# A nanobody against a RelE/ParE family toxin

The surface this nanobody covers is formed mainly by the toxin's β-strands and adjoining loops, with the start of a helix at one edge. It mixes acidic and basic side chains with exposed backbone and small hydrophobic patches. The target is a type II toxin-antitoxin system toxin of the RelE/ParE family, from Azospirillaceae.

Target sequence: MEVIFAPAAIADLIAIRNYIGHFNPAAARRMALRLRSATQSLADLPDRGRLRRDGARELVAVHPYVIVYDVTPPRVTILRVWHGAQNRP

Starting nanobody: EVQLVESGGGVVQPGGSLRLSCVASRIILDLNIMAWYRQTPGNQRDWLATIYSDGRTFYADSVKGRFTVSRDNAKNTVYLQMNSLRPEDTALYYCRDRYYGYWGQGTLVTVSS

Predicted complex (target, then binder):
Amino acid sequence: MEVIFAPAAIADLIAIRNYIGHFNPAAARRMALRLRSATQSLADLPDRGRLRRDGARELVAVHPYVIVYDVTPPRVTILRVWHGAQNRP
Amino acid sequence: EVQLVESGGGVVQPGGSLRLSCVASRIILDLNIMAWYRQTPGNQRDWLATIYSDGRTFYADSVKGRFTVSRDNAKNTVYLQMNSLRPEDTALYYCRDRYYGYWGQGTLVTVSS
């Protein structure tokens, strides 16, 4: 399946990279690579994340971040990437 | 860019029904996933229902069995049929697209005798 990113997910990834990069640029790069690998894995393994009551899925493969996504074949849409302790709508 | 316009709100008696509409601009190309929310003053917006482009639907427990979400893809419109309305359903009702995350302006529903 094709993996696409919603605009909010792109903004989330940029914010994560900027936040970590302020303190440790190398850690920011490593985290970005881990998040990219996890999101790309959903092309072949779209059911990795747990199903939410609203139909979206959550993947907790890159602690402390949660990847929120939808499966609408032939696409997987990454909706958000946020910190596990944040309030999520 | 995306604009969402809700309509169909009004004043209705307890036990009554209303049908809300949410018209999306053609810029929401495939309207894959649309959702309805409501908000009372001083509170966060509460999720009510989600509809996928393939017809799958999901409902919050508070409205399951009373509310039905549907879509007309030809009109870029999503509907919320609200039956057996109660005073606690009084709120500002919003639609939202899941891809862009835009909100409509809201439409007011008042349930009172």

All structures and outcomes here are computed predictions, not measurements. Residues are numbered sequentially along each chain, without an antibody numbering scheme. Each design mutates the binder and is compared with the working design, the highest ranked so far, which is initially the starting nanobody.

## 1. Position 99

Mutating Y to N at position 99 makes the design rank far lower. In CDR3, the binder's Y99 rests against target A6, P7 and T77; with N99, no reliable pose emerges. A small polar amide probably cannot replace the broad ring on this largely nonpolar patch.

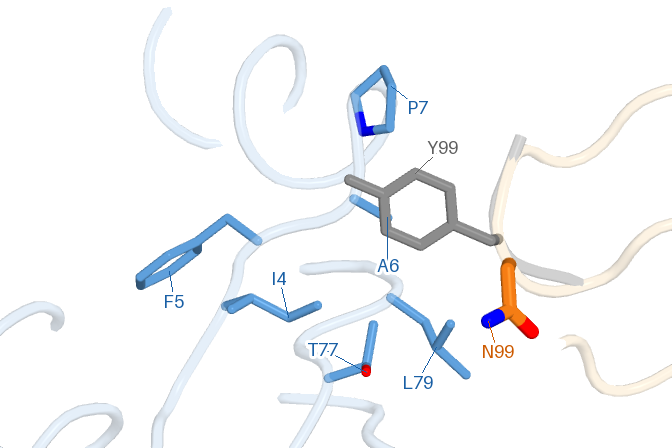
Y to N at position 99, laid onto the earlier pose near target A6, P7 and T77, with the old side chain gray, the new one orange and the target blue. The close-ups each come from a single predicted structure, whose polar contacts are dashed; the text goes by what most predictions agree on, which may be fewer bonds.

## 2. Positions 50 and 56

With T to K at position 50 and R to Q at position 56, both in CDR2, the design ranks far lower. The binder's T50 only grazes target D54, while its R56 hydrogen-bonds to the backbone of target V71. The mutant cannot be placed with confidence. Crowding by lysine or the shorter reach of glutamine could be responsible.

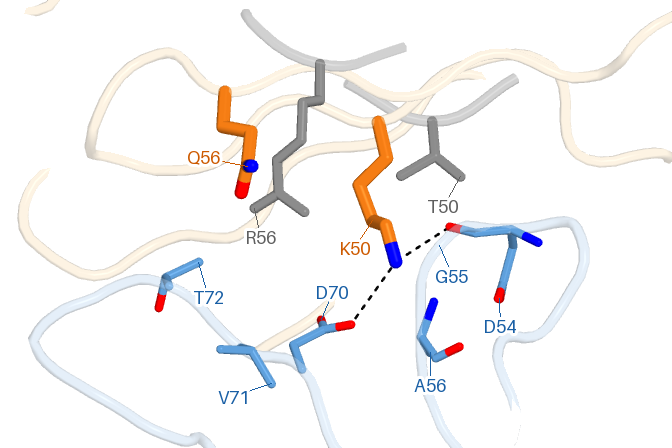
T to K at position 50 and R to Q at position 56, near target D54 and V71.

## 3. Positions 50 and 99

Combining T to H at position 50 with Y to I at position 99 gives a far lower rank. The pose is again uncertain. Histidine adds bulk near target D54, and isoleucine, though hydrophobic, offers no flat face to target A6 and P7. Losing the tyrosine may suffice, but the effects are not separated.

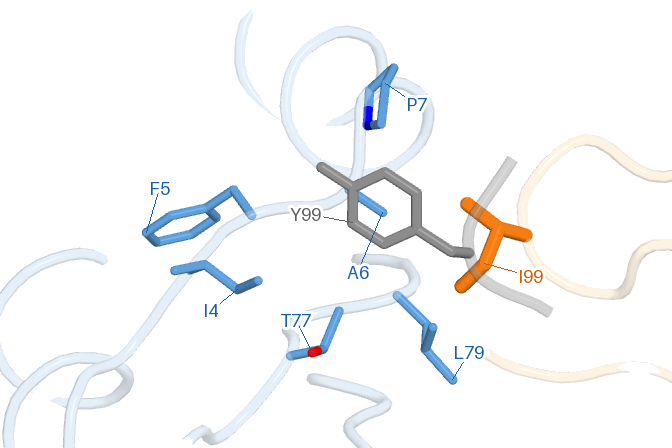
Y to I at position 99, near target A6, P7 and T77.

## 4. Positions 33 and 56

The mutations I to K at position 33 and R to H at position 56 put the design far lower. The binder's I33, in CDR1, lies against target D70. Lysine might pair with that acid, yet no dependable complex is predicted. Either the lost hydrophobic contact or the removal of the arginine that reaches target V71 may matter.

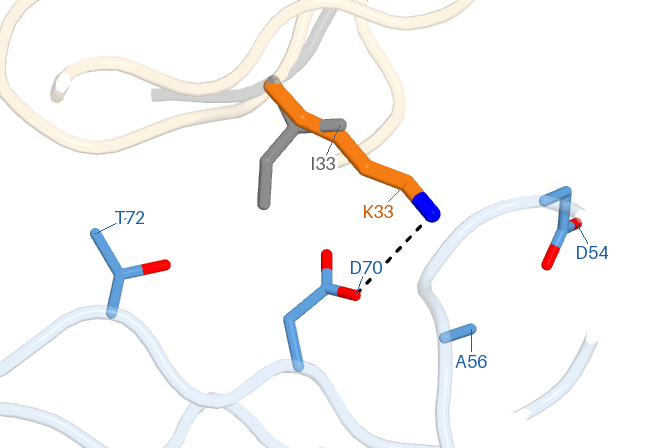
I to K at position 33, near target A56 and D70.

## 5. Positions 52 and 98

With Y to K at position 52 and R to Y at position 98, the design ranks higher and becomes the working design. In CDR2, the binder's Y52 hydrogen-bonds to target D70 and the backbone of G55 and A56. Its replacement keeps the G55 bond and forms a salt bridge with D70.

In CDR3, the binder's R98 bridges to target D70, bonds to the D54 backbone and touches L79. Tyrosine gives up the bridge, but lies against target D54 and L79 and hydrogen-bonds to D54. The positive partner of D70 thus moves between loops. The mutations appear complementary, and neither can take the credit alone.

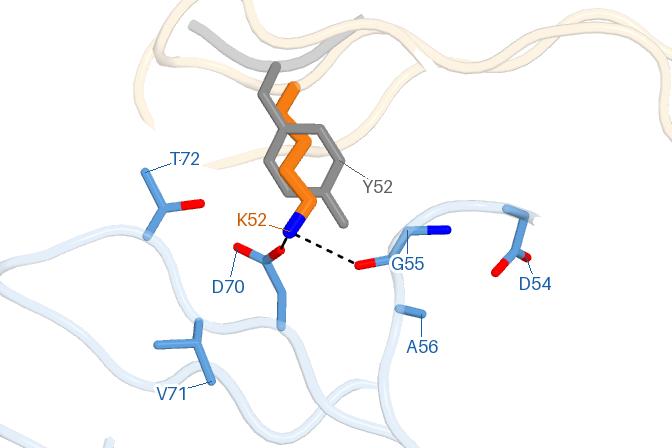
Y to K at position 52, near target G55, A56 and D70.

## 6. Positions 33 and 53

The rank is essentially unchanged by I to F at position 33 with S to E at position 53. Phenylalanine extends the contact with target D70 to A56 and L79. Glutamate forms a salt bridge with target R75, where serine only brushes T72. Meanwhile the binder's T50 loses its packing against target D54. The added contacts bring no net benefit, and neither mutation is kept.

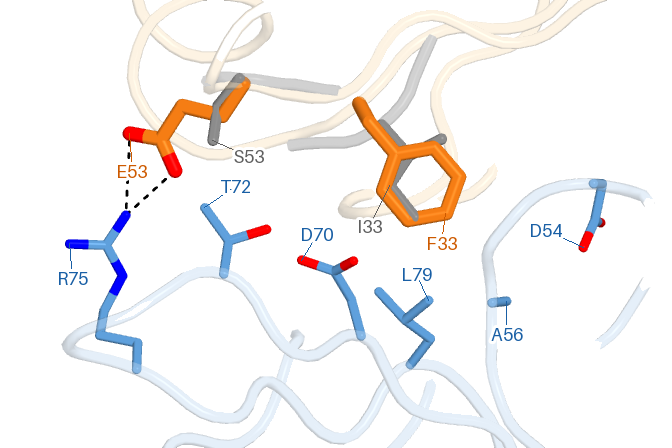
I to F at position 33 and S to E at position 53, near target A56, D70, R75 and L79.

## 7. Positions 56 and 99

Mutating R to W at position 56 and Y to P at position 99 sends the design far lower. Tryptophan finds no lasting partner, although the binder's K52 takes over the bond to target V71 at the expense of G55. Proline touches target L79 instead of A6, P7 and T77, and the binder's I33 leaves target D70. The disruption seems to spread across all three loops.

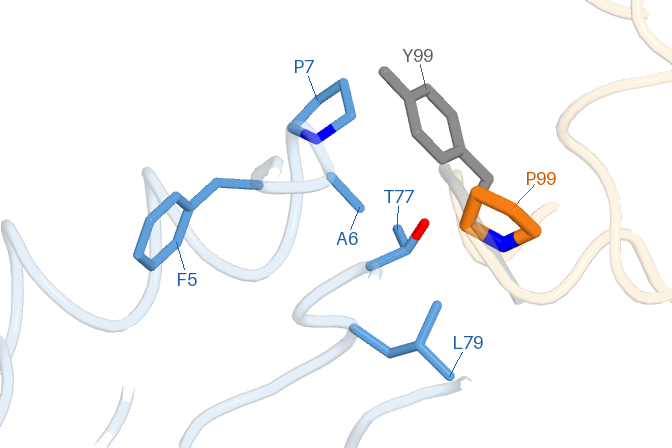
Y to P at position 99, near target A6, P7, T77 and L79.

## 8. Position 29

A design with L to S at position 29 ranks about level and is set aside. Neither side chain at this CDR1 position holds a steady contact with the target. The binder's N32 gains a hydrogen bond to target D70, without evident benefit.

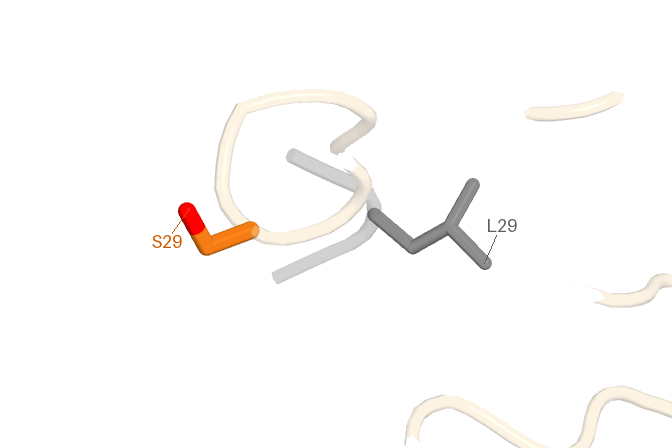
L to S at position 29, with no target residue close enough to show.

## 9. Position 31

Mutating L to P at position 31 makes no appreciable difference to the rank. The binder's L31 only skims target R75, and proline loses that touch. So marginal a CDR1 contact appears dispensable, and the working design stays.

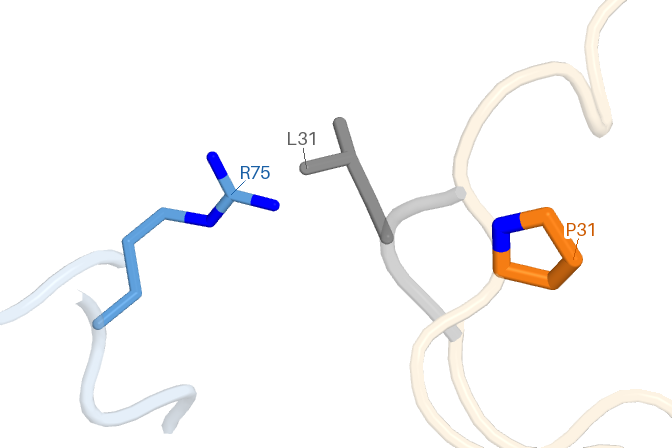
L to P at position 31, near target R75.

## 10. Position 101

The mutation G to D at position 101 ranks higher and is carried into the working design. Glycine makes no steady contact, whereas aspartate forms a salt bridge from CDR3 to target R80. The binder's L31 also settles against target I4. The likely source of the gain is the new charge pair, added without giving up an existing side chain.

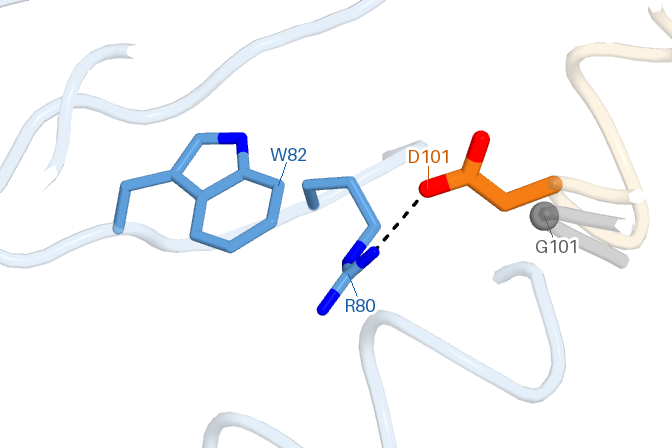
G to D at position 101, near target R80 and W82.

## 11. Positions 31 and 58

With L to M at position 31 and F to I at position 58, the rank holds steady. Methionine loses target I4 and scarcely reaches R75. Isoleucine only grazes target D54 and G55, which the CDR2 phenylalanine covers, and the binder's K52 loses target G55. New packing by the binder's I33 on target L79 and R96 on target P89 may compensate. The pair is not kept.

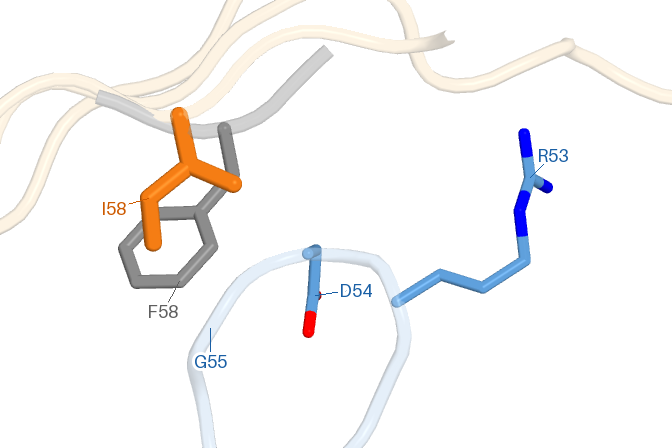
F to I at position 58, near target R53, D54 and G55.

## 12. Positions 30 and 98

The design carrying D to W at position 30 and Y to K at position 98 ranks lower. Tryptophan replaces a CDR1 salt bridge to target R75 with simple packing. Lysine pairs with target D54, but leaves L79 and approaches the positive target R52. The lost bridge, lost ring and charge repulsion could each contribute.

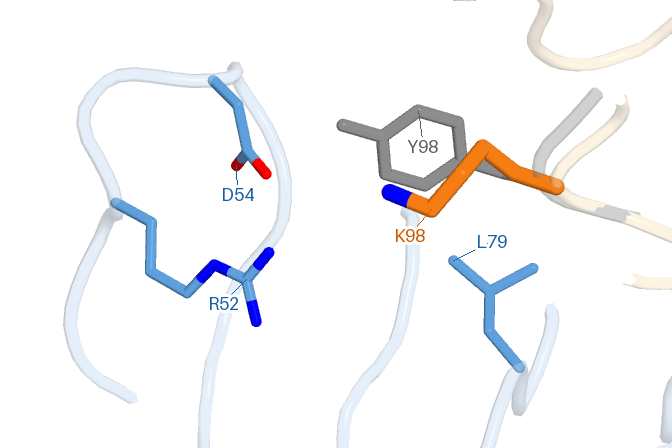
Y to K at position 98, near target R52, D54 and L79.

## 13. Positions 52 and 98

Mutating K to Y at position 52 and Y to F at position 98 lowers the rank. The restored tyrosine bonds to the backbone of target D54 and A56 but cannot form a salt bridge with D70, which pairs with the binder's R56 instead. Phenylalanine keeps target L79 but, lacking a hydroxyl, loses the bond to target D54. This suggests that the lysine charge, the hydroxyl or both are useful.

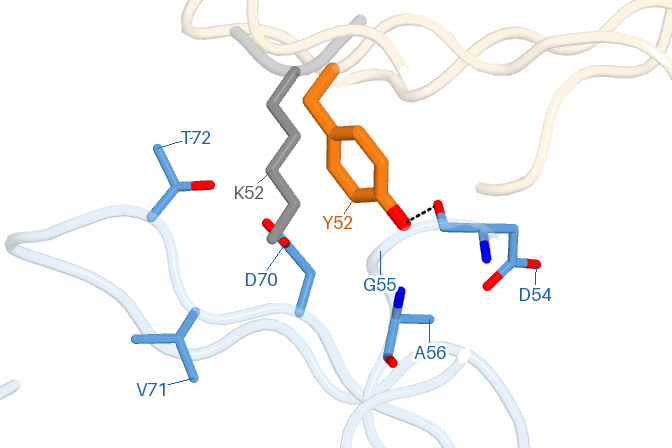
K to Y at position 52, near target D54, G55, A56 and D70.

## 14. Position 58

The mutation F to H at position 58 leaves the rank much as it is. Histidine covers target D54 and G55 as phenylalanine does, so a more polar ring appears acceptable here. It is not adopted.

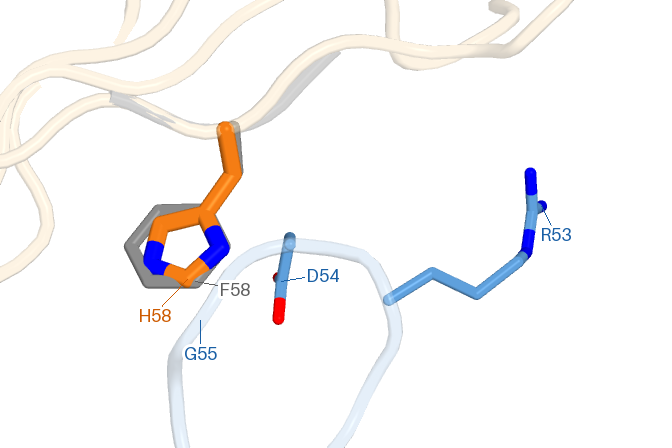
F to H at position 58, near target D54 and G55.

## 15. Positions 98 and 99

Together, Y to H at position 98 and Y to L at position 99 rank lower. Histidine loses target D54 and hardly reaches L79. Leucine keeps target A6 and gains a backbone hydrogen bond to A8, but gives up P7 and T77. The smaller side chains seem to leave this surface poorly covered.

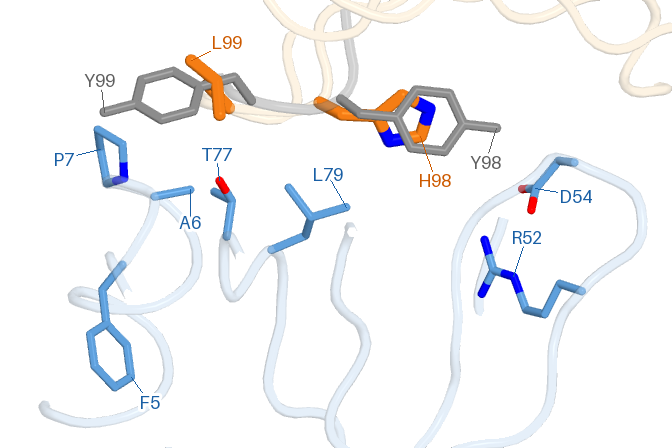
Y to H at position 98 and Y to L at position 99, near target A6, P7, D54 and L79.

## 16. Position 58

With F to L at position 58, the design ranks about the same and is not retained. Leucine makes only glancing contact with target D54 and G55, and the binder's K52 loses target G55, while its D101 adds packing against target R80. A ring at position 58 therefore seems optional.

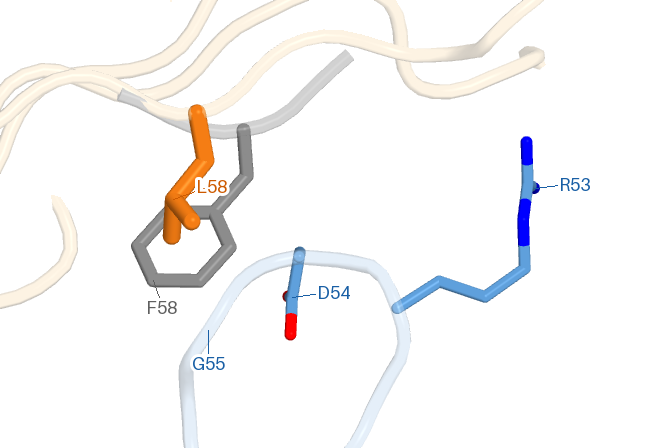
F to L at position 58, near target D54 and G55.

## 17. Position 29

No real change in rank follows L to F at position 29, and the working design stands. Like leucine and serine, phenylalanine has no stable target partner, suggesting that this position lies outside the interface.

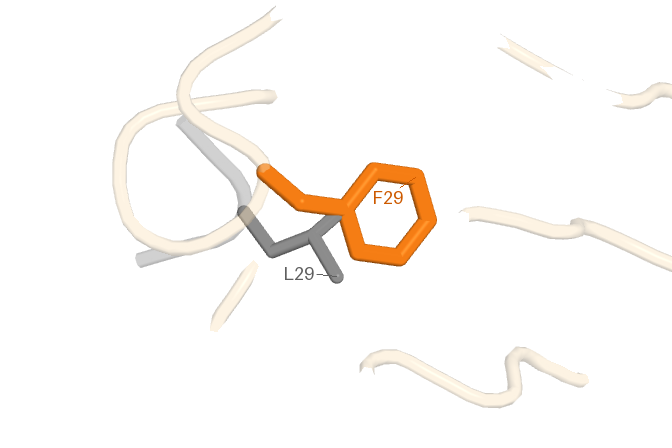
L to F at position 29, with no target residue close enough to show.

## 18. Positions 99 and 100

Mutating Y to G at position 99 and Y to R at position 100 yields a lower rank. Both tyrosines rest against target P7. Glycine offers only a backbone hydrogen bond to target A8, and arginine just brushes P7 and A8. The binder's L31 also loses target I4 and R75. The backbone bond apparently cannot make up for the missing packing.

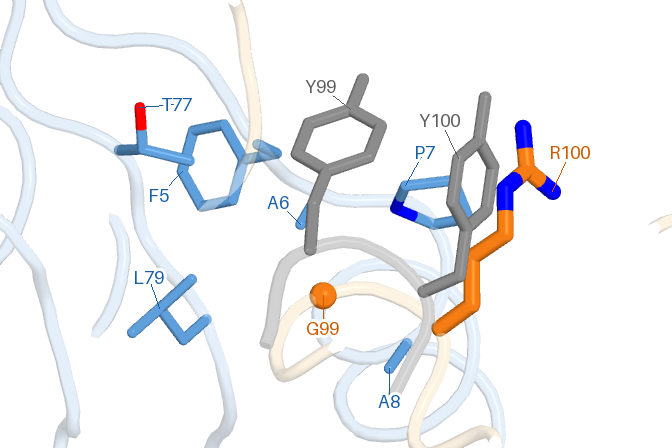
Y to G at position 99 and Y to R at position 100, near target A6, P7, A8 and T77.

## What the target asks of a binder

The best overall is design 10, which ranks far higher than the start and has a confidently predicted interface. It carries Y to K at position 52, R to Y at position 98 and G to D at position 101.

Final nanobody: EVQLVESGGGVVQPGGSLRLSCVASRIILDLNIMAWYRQTPGNQRDWLATIKSDGRTFYADSVKGRFTVSRDNAKNTVYLQMNSLRPEDTALYYCRDYYYDYWGQGTLVTVSS

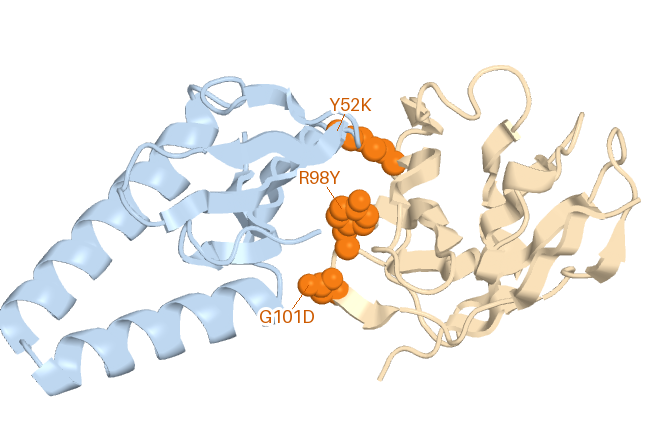
The final complex, with the target pale blue, the binder pale orange and side chains that differ from the start as orange spheres.

The predictions favor tyrosine at binder position 99, covering target A6, P7 and T77, with Y100 alongside. Every design that replaces Y99 ranks lower, although only asparagine is tested alone. They also favor an acid at position 101 facing target R80, and lysine at position 52 facing target D70, combined with a tyrosine at position 98 that both touches target L79 and hydrogen-bonds to target D54.

The binder's D30, which pairs with target R75, and its T50 and R56, which bond to target backbone, are best retained, though the evidence comes only from paired mutations. Positions 29, 31 and 58 tolerate the substitutions tried. The predictions argue against stripping the CDR3 rings and, more tentatively, against adding bulk at position 50 or placing lysine at position 98 near target R52. Extra contacts alone do not guarantee stronger predicted binding.